# Reviewing a minibinder against an orphan protein from Photobacterium

A tryptophan lies among phenylalanines, leucines and isoleucines on a largely helical face of the target, an orphan protein from Photobacterium. A 92-residue minibinder meets this face with two helices and the loop between them. All structures and binding effects described here are predicted by computation, and none has been measured.

Target sequence: MYKLLYMFLIISFPSFSLSMNNSLDKVKLLKVKQEYENQIHQCQLLENRKLKPINDPWLNTLPLERKKIILNELNNTALQRCVIKKEKDFTYKLMDYTAKTGDKLFLNSWLIFQSALYGESDNLLLTENEQENINRLTALPKYYYPFNIKSVT

Starting binder sequence: SDDDELEDKIERIKKIVEETFFSMGLDDDPEADEIVLDVLRVAVDFVGAKSADEREEKRREVVRLAREALERLPEAAVRQRRAAEQLIEVLA

A model of the two together, with the target as the first chain:
């Protein structure tokens, strides 16, 4: 009689503890992921700001198609700078979560998302002169935050 | 033009991938999330295809996998089903 009741109690305990820990870790990850998403949206809204066309002497020497490539690189730099703090917070928590729980779902989703972002950087063979001018331009207030490439060309 | 249409499709797929990434885990349905993730892996291959032949192959594969995902996904997996439906809308 008592042996059967004792066996039921022993079987129950381990599963309960592990389930509770994983749920808390997931909640913490999802919170930081939401903050990262919110920052991306805020940075993208800055692309709506009105800017006058660029009047930089070096940019004005470039063919239109090359000028668009350089402006796209400047905007990508500005977007990455805008999100980088929240992105680092998320990726740190993602790695911590994955290591603690063994759950790879969110890591695999992150890698797919990153592959979609970087799969087409094929025309960006920059000369040394172009790189120097990008470094100068990206620090200027006009290009420090995300912008709409079409509105400045 | 045909290049503009392709660029638009690629940007729409990138948006679907982003939205699915940020919705991952919100409804606590990891099995449904894994099903849609398998489709998204091939959608990224479409985005990164290097030739017209490869891109057409990936287009067909994404549509096939998205339709199979909709057969496997329960009706309650609304977010995951929406992602698959959006991929079909863009690529079919």
């Amino acid at each position: 009689m008592y042996k059967l009741l004792y066996m039921f109690l022993i079987i129950s305990f381990p599963s309960f503890s592990l389930s509770m820990n994983n749920s808390l870790d997931k909640v913490k990850l999802l919170k930081v992921k939401q903050e990262y998403e919110n920052q991306i949206h805020q940075c993208q809204l800055l692309e709506n700001r009105k800017l006058k066309p660029i009047n930089d002497p070096w940019l004005n020497t470039l063919p239109l198609e090359r000028k668009k490539i350089i402006l796209n690189e400047l905007n990508n730099t500005a977007l990455q700078r805008c999100v980088i703090k929240k992105e680092k917070d998320f990726t740190y928590k993602l790695m911590d979560y994955t290591a603690k729980t063994g759950d790879k779902l969110f890591l695999n989703s992150w890698l797919i998302f990153q592959s979609a972002l970087y799969g087409e950087s094929d025309n960006l063979l920059l000369t040394e002169n172009e790189q120097e001018n990008i470094n100068r331009l990206t620090a200027l207030p006009k290009y420090y935050y995300p912008f709409n490439i079409k509105s400045v060309t | 033009s045909d290049d503009d249409e392709l660029e638009d499709k690629i940007e729409r797929i990138k948006k679907i991938v982003e939205e699915t990434f940020f919705s991952m885990g919100l409804d606590d349905d990891p099995e449904a999330d894994e099903i849609v993730l398998d489709v998204l892996r091939v959608a990224v291959d479409f985005v990164g295809a290097k030739s017209a032949d490869e891109r057409e192959e990936k287009r067909r594969e994404v549509v096939r996998l998205a339709r199979e995902a909709l057969e496997r996904l329960p009706e309650a997996a609304v977010r995951q089903r929406r992602a698959a439906e959006q991929l079909i809308e863009v690529l079919a």

On the binder's first helix, Val17 rests against target Ile112, Phe113 and Ala116, while Phe21 sits among target Lys33, Phe90, Ser109, Trp110 and Phe113. From the loop, binder Met24 reaches target Leu105 and Ser109. The second helix runs along the target from Leu105 to Ala116.

## Trial 1: Position 17

Phenylalanine in place of binder Val17 is predicted to bind far worse than the starting design. The variant cannot be placed reliably on the target, so its contacts are unknown. Valine already meets target Ile112, Phe113 and Ala116, and the likely problem is that this snug patch has no room for an aromatic ring. Val17 stays.

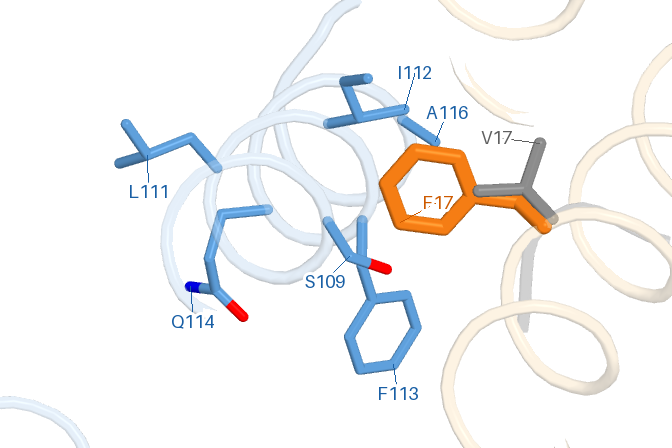
Phenylalanine in place of Val17, overlaid on the earlier pose near target Ile112, Phe113 and Ala116, with the old side chain gray, the new one orange and target residues blue. Only one of the repeated predictions is pictured each time, with dashes for its possible hydrogen bonds; the discussion ignores those that don't recur across predictions.

## Trial 2: Position 10

Leucine in place of Ile10 leaves predicted binding about the same. Neither isomer keeps a lasting contact with the target from this first-helix position. A salt bridge appears elsewhere, between binder Lys50 and target Asp122, without evident benefit. The mutation is not kept.

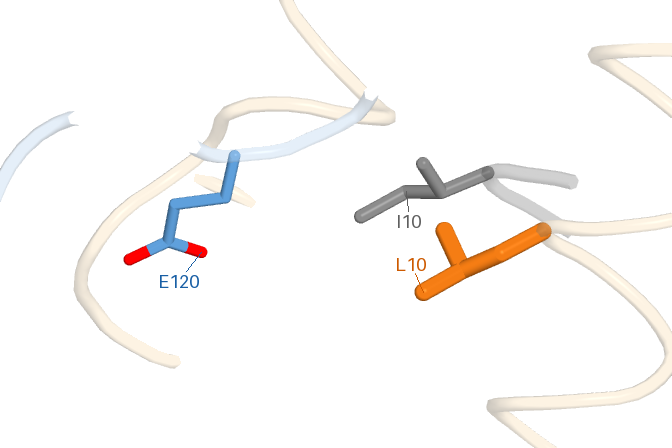
Leucine in place of Ile10, shown with target Glu120.

## Trial 3: Positions 14 and 33

With alanine in place of Lys14 and leucine in place of Asp33, the binder comes out far behind in the prediction. Lys14 only grazes target Ala116, and Asp33 lies against target Leu105, but neither replacement holds a contact. The binder settles differently, losing its Asp28 salt bridge to target Lys26 and its Arg41 and Val44 contacts with target Ile112 and Ala116, respectively. Either mutation could be responsible, and both are dropped.

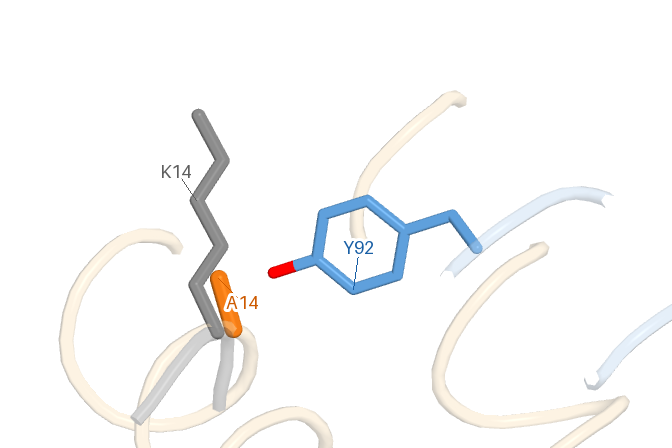
Alanine in place of Lys14, with the old binder overlaid on the new pose and target Tyr92 drawn.

## Trial 4: Positions 10 and 21

Histidine in place of Ile10, together with leucine in place of Phe21, is expected to reduce affinity sharply. No dependable binding arrangement emerges. Removing the binder's ring from beside target Phe90, Trp110 and Phe113 is a plausible cause, although a polar histidine could also disturb the binder's own helix packing. Neither mutation is retained.

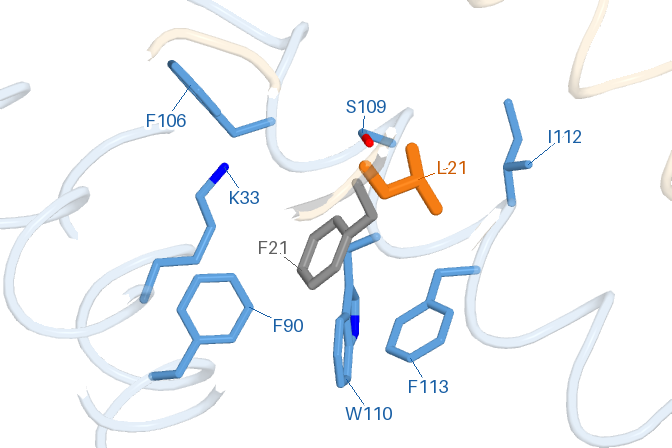
Leucine in place of Phe21, overlaid on the earlier pose among target Phe90, Trp110 and Phe113.

## Trial 5: Positions 21 and 24

The prediction puts a binder with valine in place of Phe21 and aspartate in place of Met24 far behind. Its position on the target is uncertain. Valine probably falls short of the target's aromatic cluster, while aspartate brings a charge to where methionine meets target Leu105 and Ser109. The effects cannot be separated, and the starting design remains the best design so far.

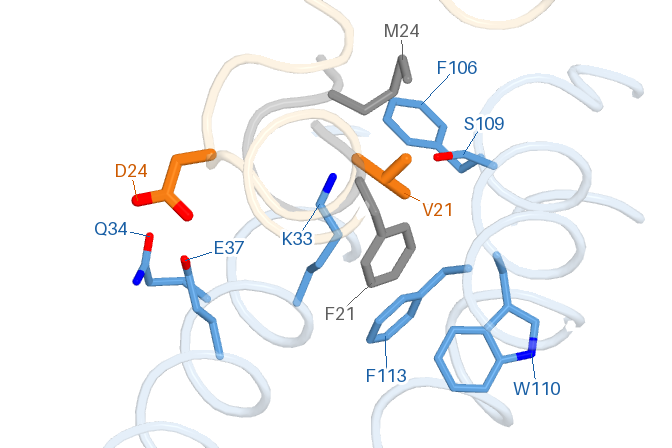
Valine in place of Phe21 and aspartate in place of Met24, overlaid on the earlier pose near target Lys33, Ser109, Trp110 and Phe113.

## Trial 6: Positions 28 and 37

Glycine in place of Asp28 and phenylalanine in place of Leu37 give much worse predicted binding. The modelled complex is too uncertain to read contacts from. Glycine cannot form aspartate's salt bridge with target Lys26 and may loosen the loop. Phenylalanine may crowd target Ser109 and Ile112, where leucine fits. Both mutations are discarded.

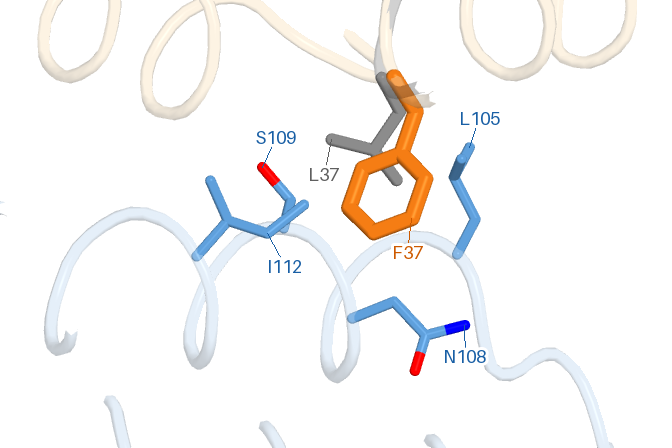
Phenylalanine in place of Leu37, overlaid on the earlier pose beside target Leu105, Asn108, Ser109 and Ile112.

## Trial 7: Positions 40 and 41

A large loss of affinity is expected from methionine in place of Leu40 combined with lysine in place of Arg41. In the starting design, Leu40 brushes target Ile112 and Arg41 lies against it, whereas the variant has no trustworthy placement. Both substitutions preserve the general chemistry of their positions, and the contacts do not explain so large an effect. The pair is set aside.

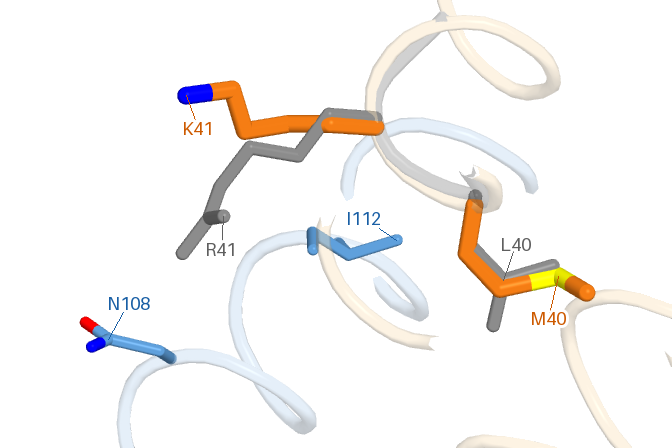
Methionine in place of Leu40 and lysine in place of Arg41, overlaid on the earlier pose near target Asn108 and Ile112.

## Trial 8: Position 47

Lysine in place of Val47 is predicted to bind better. From the second helix, valine hardly reaches target Ala116. Lysine lies along target Ala116 and Glu120 and donates a hydrogen bond to the Ala116 backbone. Its advantage probably comes from a long hydrocarbon stem that carries a charged amine to the polar edge of the site.

Elsewhere, binder Glu18 gains a hydrogen bond to target Gln44 and binder Phe21 reaches target Tyr36, while binder Phe22 gives up its packing against target Lys33, Tyr36 and Phe113. This variant becomes the best design so far.

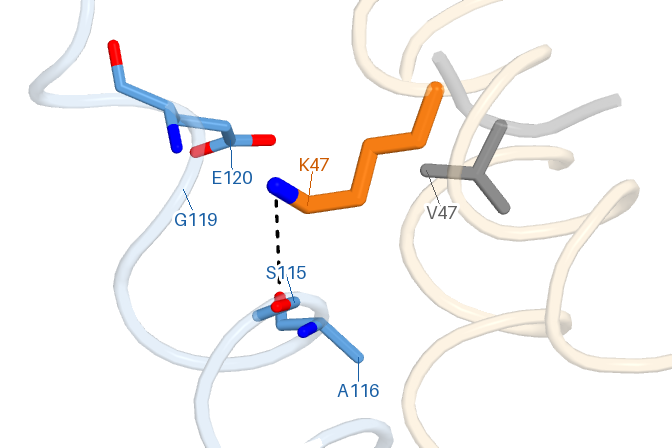
Lysine in place of Val47, with target Ser115, Ala116, Gly119 and Glu120.

## Trial 9: Position 21

On its own, leucine in place of Phe21 comes out far behind in the prediction. Leucine keeps the backbone hydrogen bond to target Lys33 and touches target Ser109, Ile112 and Phe113, but no longer fills the space against target Lys33, Tyr36, Phe90 and Trp110. Binder Val17 also loses target Ile112 and Phe113, and binder Met24 loses target Phe106, although binder Phe22 regains target Phe113.

Hydrophobicity alone appears insufficient here: the pocket seems to need the reach and flat face of a ring. Phe21 stays.

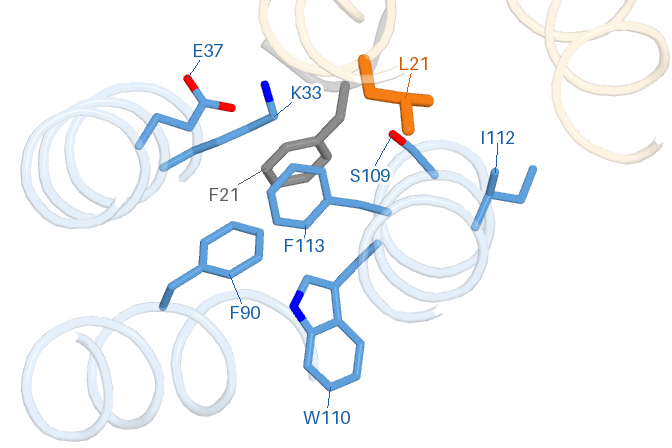
Leucine in place of Phe21, with target Lys33, Phe90, Ser109, Trp110, Ile112 and Phe113.

## Trial 10: Position 33

Little change in affinity is expected with glutamate in place of binder Asp33. Both acids rest against target Leu105. The salt bridge from binder Asp28 to target Lys26 disappears, as does a contact between binder Leu37 and target Asn108, which suggests that neither is essential. The design keeps Asp33.

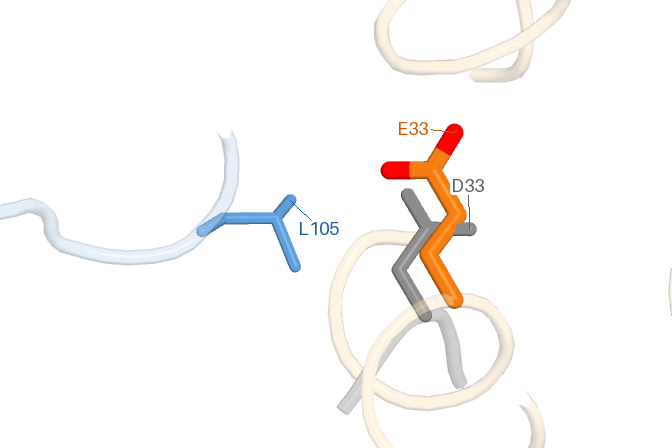
Glutamate in place of Asp33, beside target Leu105.

## Trial 11: Positions 21 and 40

Lysine in place of Phe21, paired with tyrosine in place of Leu40, is expected to reduce affinity greatly. The variant finds no well-defined seat on the target. Burying a charge among target Phe90, Trp110 and Phe113 would probably be costly, and a bulky tyrosine near target Ile112 may add to the problem. Neither mutation goes forward.

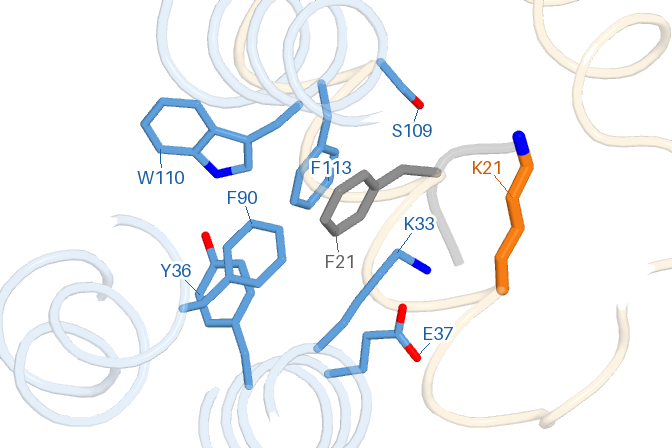
Lysine in place of Phe21, overlaid on the earlier pose among target Tyr36, Phe90, Trp110 and Phe113.

## Trial 12: Positions 22 and 47

A binder carrying serine in place of Phe22 and phenylalanine in place of Lys47 is predicted to bind far worse. Neither new residue stays in touch with the target, so position 22 loses target Lys33, Glu37 and Ile40, and position 47 loses target Ala116 and Glu120. The binder moves, breaking the links from its Glu18, Asp28 and Val44 to target Gln44, Lys26 and Ala116, respectively. Weakening separate parts of the interface at once may explain the movement. Both mutations are dropped.

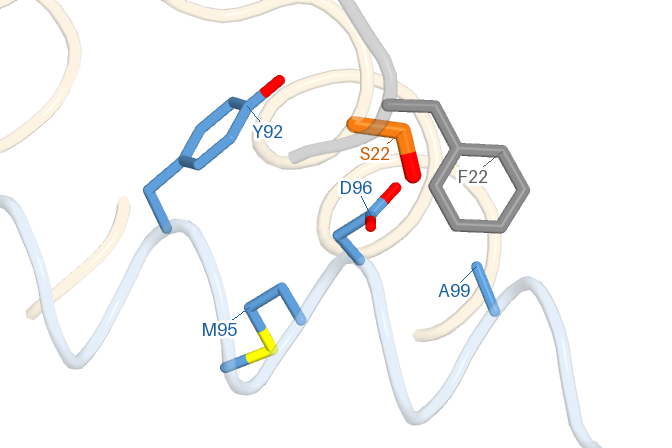
Serine in place of Phe22, with the old binder overlaid on the new pose near target Tyr92, Met95, Asp96 and Ala99.

## Trial 13: Positions 41 and 47

Lysine in place of Arg41 and glutamine in place of Lys47 leave the design far behind in the prediction. Lys41 still meets target Ile112, but Gln47 only skims target Ala116 and lacks the hydrogen bond to its backbone. Binder Glu34 and Leu37 also lose target Leu105 and Asn108, respectively. The missing hydrogen bond may matter, but Lys41 also features in trial 7 and could share the blame. Arg41 and Lys47 stay.

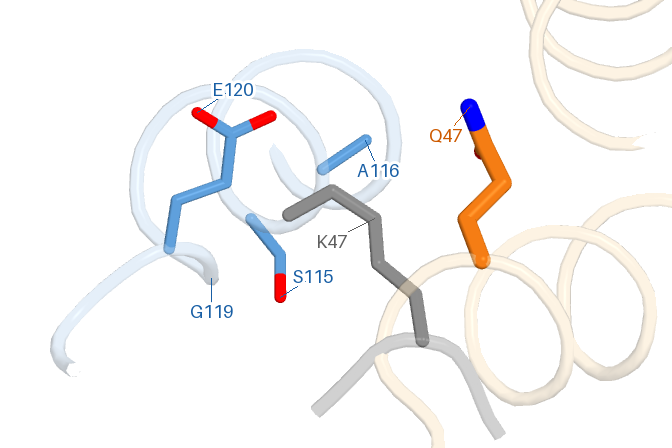
Glutamine in place of Lys47, with target Ser115, Ala116, Gly119 and Glu120.

## Trial 14: Positions 18 and 46

Glutamine in place of Glu18, together with tryptophan in place of Phe46, is expected to enhance affinity. Glutamine preserves the hydrogen bond to target Gln44 and the contact with target Phe113. Neither aromatic residue at position 46 engages the target consistently, and the new contact lies elsewhere, between binder Lys14 and target Leu117.

A neutral amide may be easier than a carboxylate to bury beside an aromatic ring, or tryptophan may steady the binder's fold. The contacts do not settle which matters. Both mutations join the best design so far.

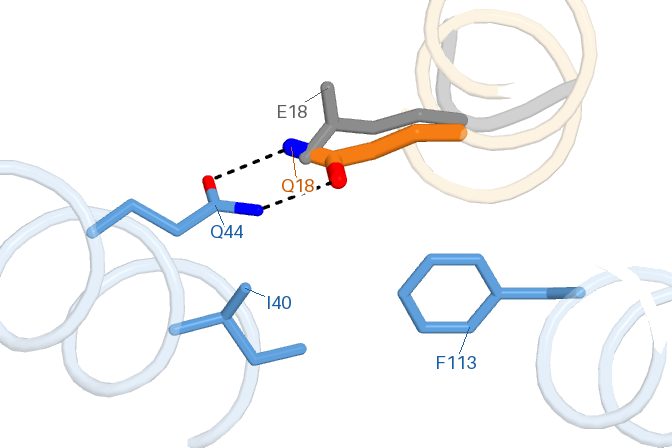
Glutamine in place of Glu18, with target Ile40, Gln44 and Phe113.

## Trial 15: Position 47

With isoleucine in place of Lys47, the design is predicted to bind worse. Like the original valine, isoleucine makes only glancing contact with target Ala116 and has no side-chain donor for its backbone. Binder Lys14 loses target Leu117 and binder Val17 loses target Ile112 and Phe113, while binder Phe22 recovers its packing against target Lys33, Tyr36 and Phe113. This near reversal of trial 8 supports a role for lysine's reach and amine, and Lys47 is retained.

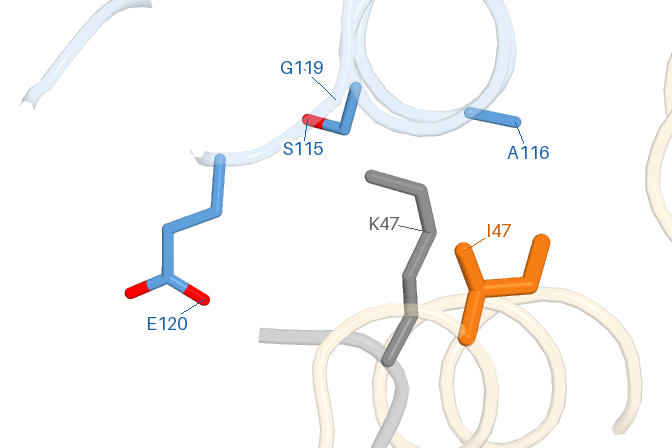
Isoleucine in place of Lys47, with target Ser115, Ala116, Gly119 and Glu120.

## Trial 16: Position 22

Tyrosine in place of Phe22 comes out roughly level in the prediction. It keeps the backbone hydrogen bond to target Lys33 and the contact with target Glu37, but loses target Ile40. Binder Lys50 meanwhile settles against target Asp122 in a salt bridge, again with no net gain. The added hydroxyl seems tolerated, but the mutation is not adopted.

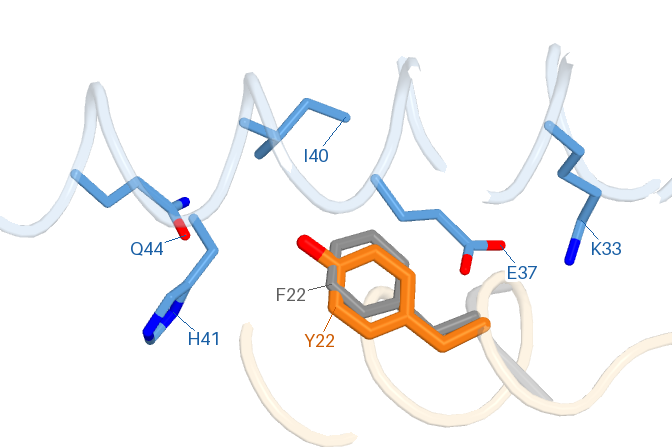
Tyrosine in place of Phe22, with target Lys33, Glu37 and Ile40.

## The final design and what the target wants

The best design overall comes from trial 14 and is predicted to bind far better than the start, with a confidently modelled interface. It carries glutamine in place of Glu18, tryptophan in place of Phe46 and lysine in place of Val47.

Final binder sequence: SDDDELEDKIERIKKIVQETFFSMGLDDDPEADEIVLDVLRVAVDWKGAKSADEREEKRREVVRLAREALERLPEAAVRQRRAAEQLIEVLA

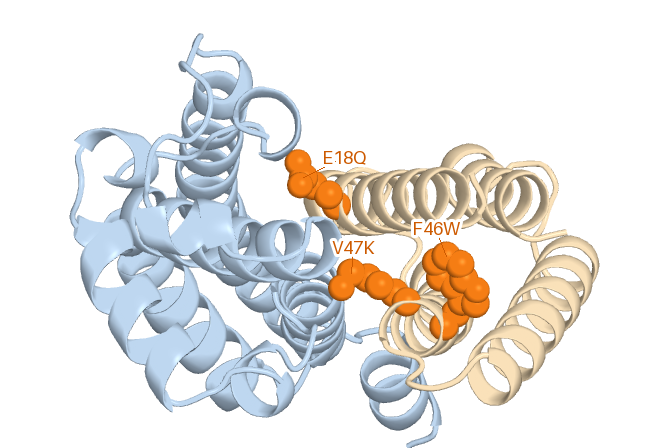
The whole final complex, with the target pale blue, the binder pale orange and the side chains that differ from the start as orange spheres.

The predictions favor a closely fitted hydrophobic center with hydrogen bonds at its edges. Single mutations give the clearest guidance: phenylalanine at binder position 21 for the pocket around target Trp110, compact valine at 17 against target Ile112 and Phe113, and lysine at 47 to reach the backbone of target Ala116. Binder Gln18, bonded to target Gln44, and Trp46 are favored as a pair. Binder Met24, Leu37 and Arg41 cover the target from Leu105 to Ile112 and seem worth keeping, though each is changed only alongside another position.

Position 22 accepts phenylalanine or tyrosine, and position 33 accepts either acid. Salt bridges to target Lys26 and Asp122 can come or go with little predicted effect. The predictions argue against a bulky ring at 17, a smaller aliphatic or charged side chain at 21, and a hydrophobic substitute for the lysine at 47.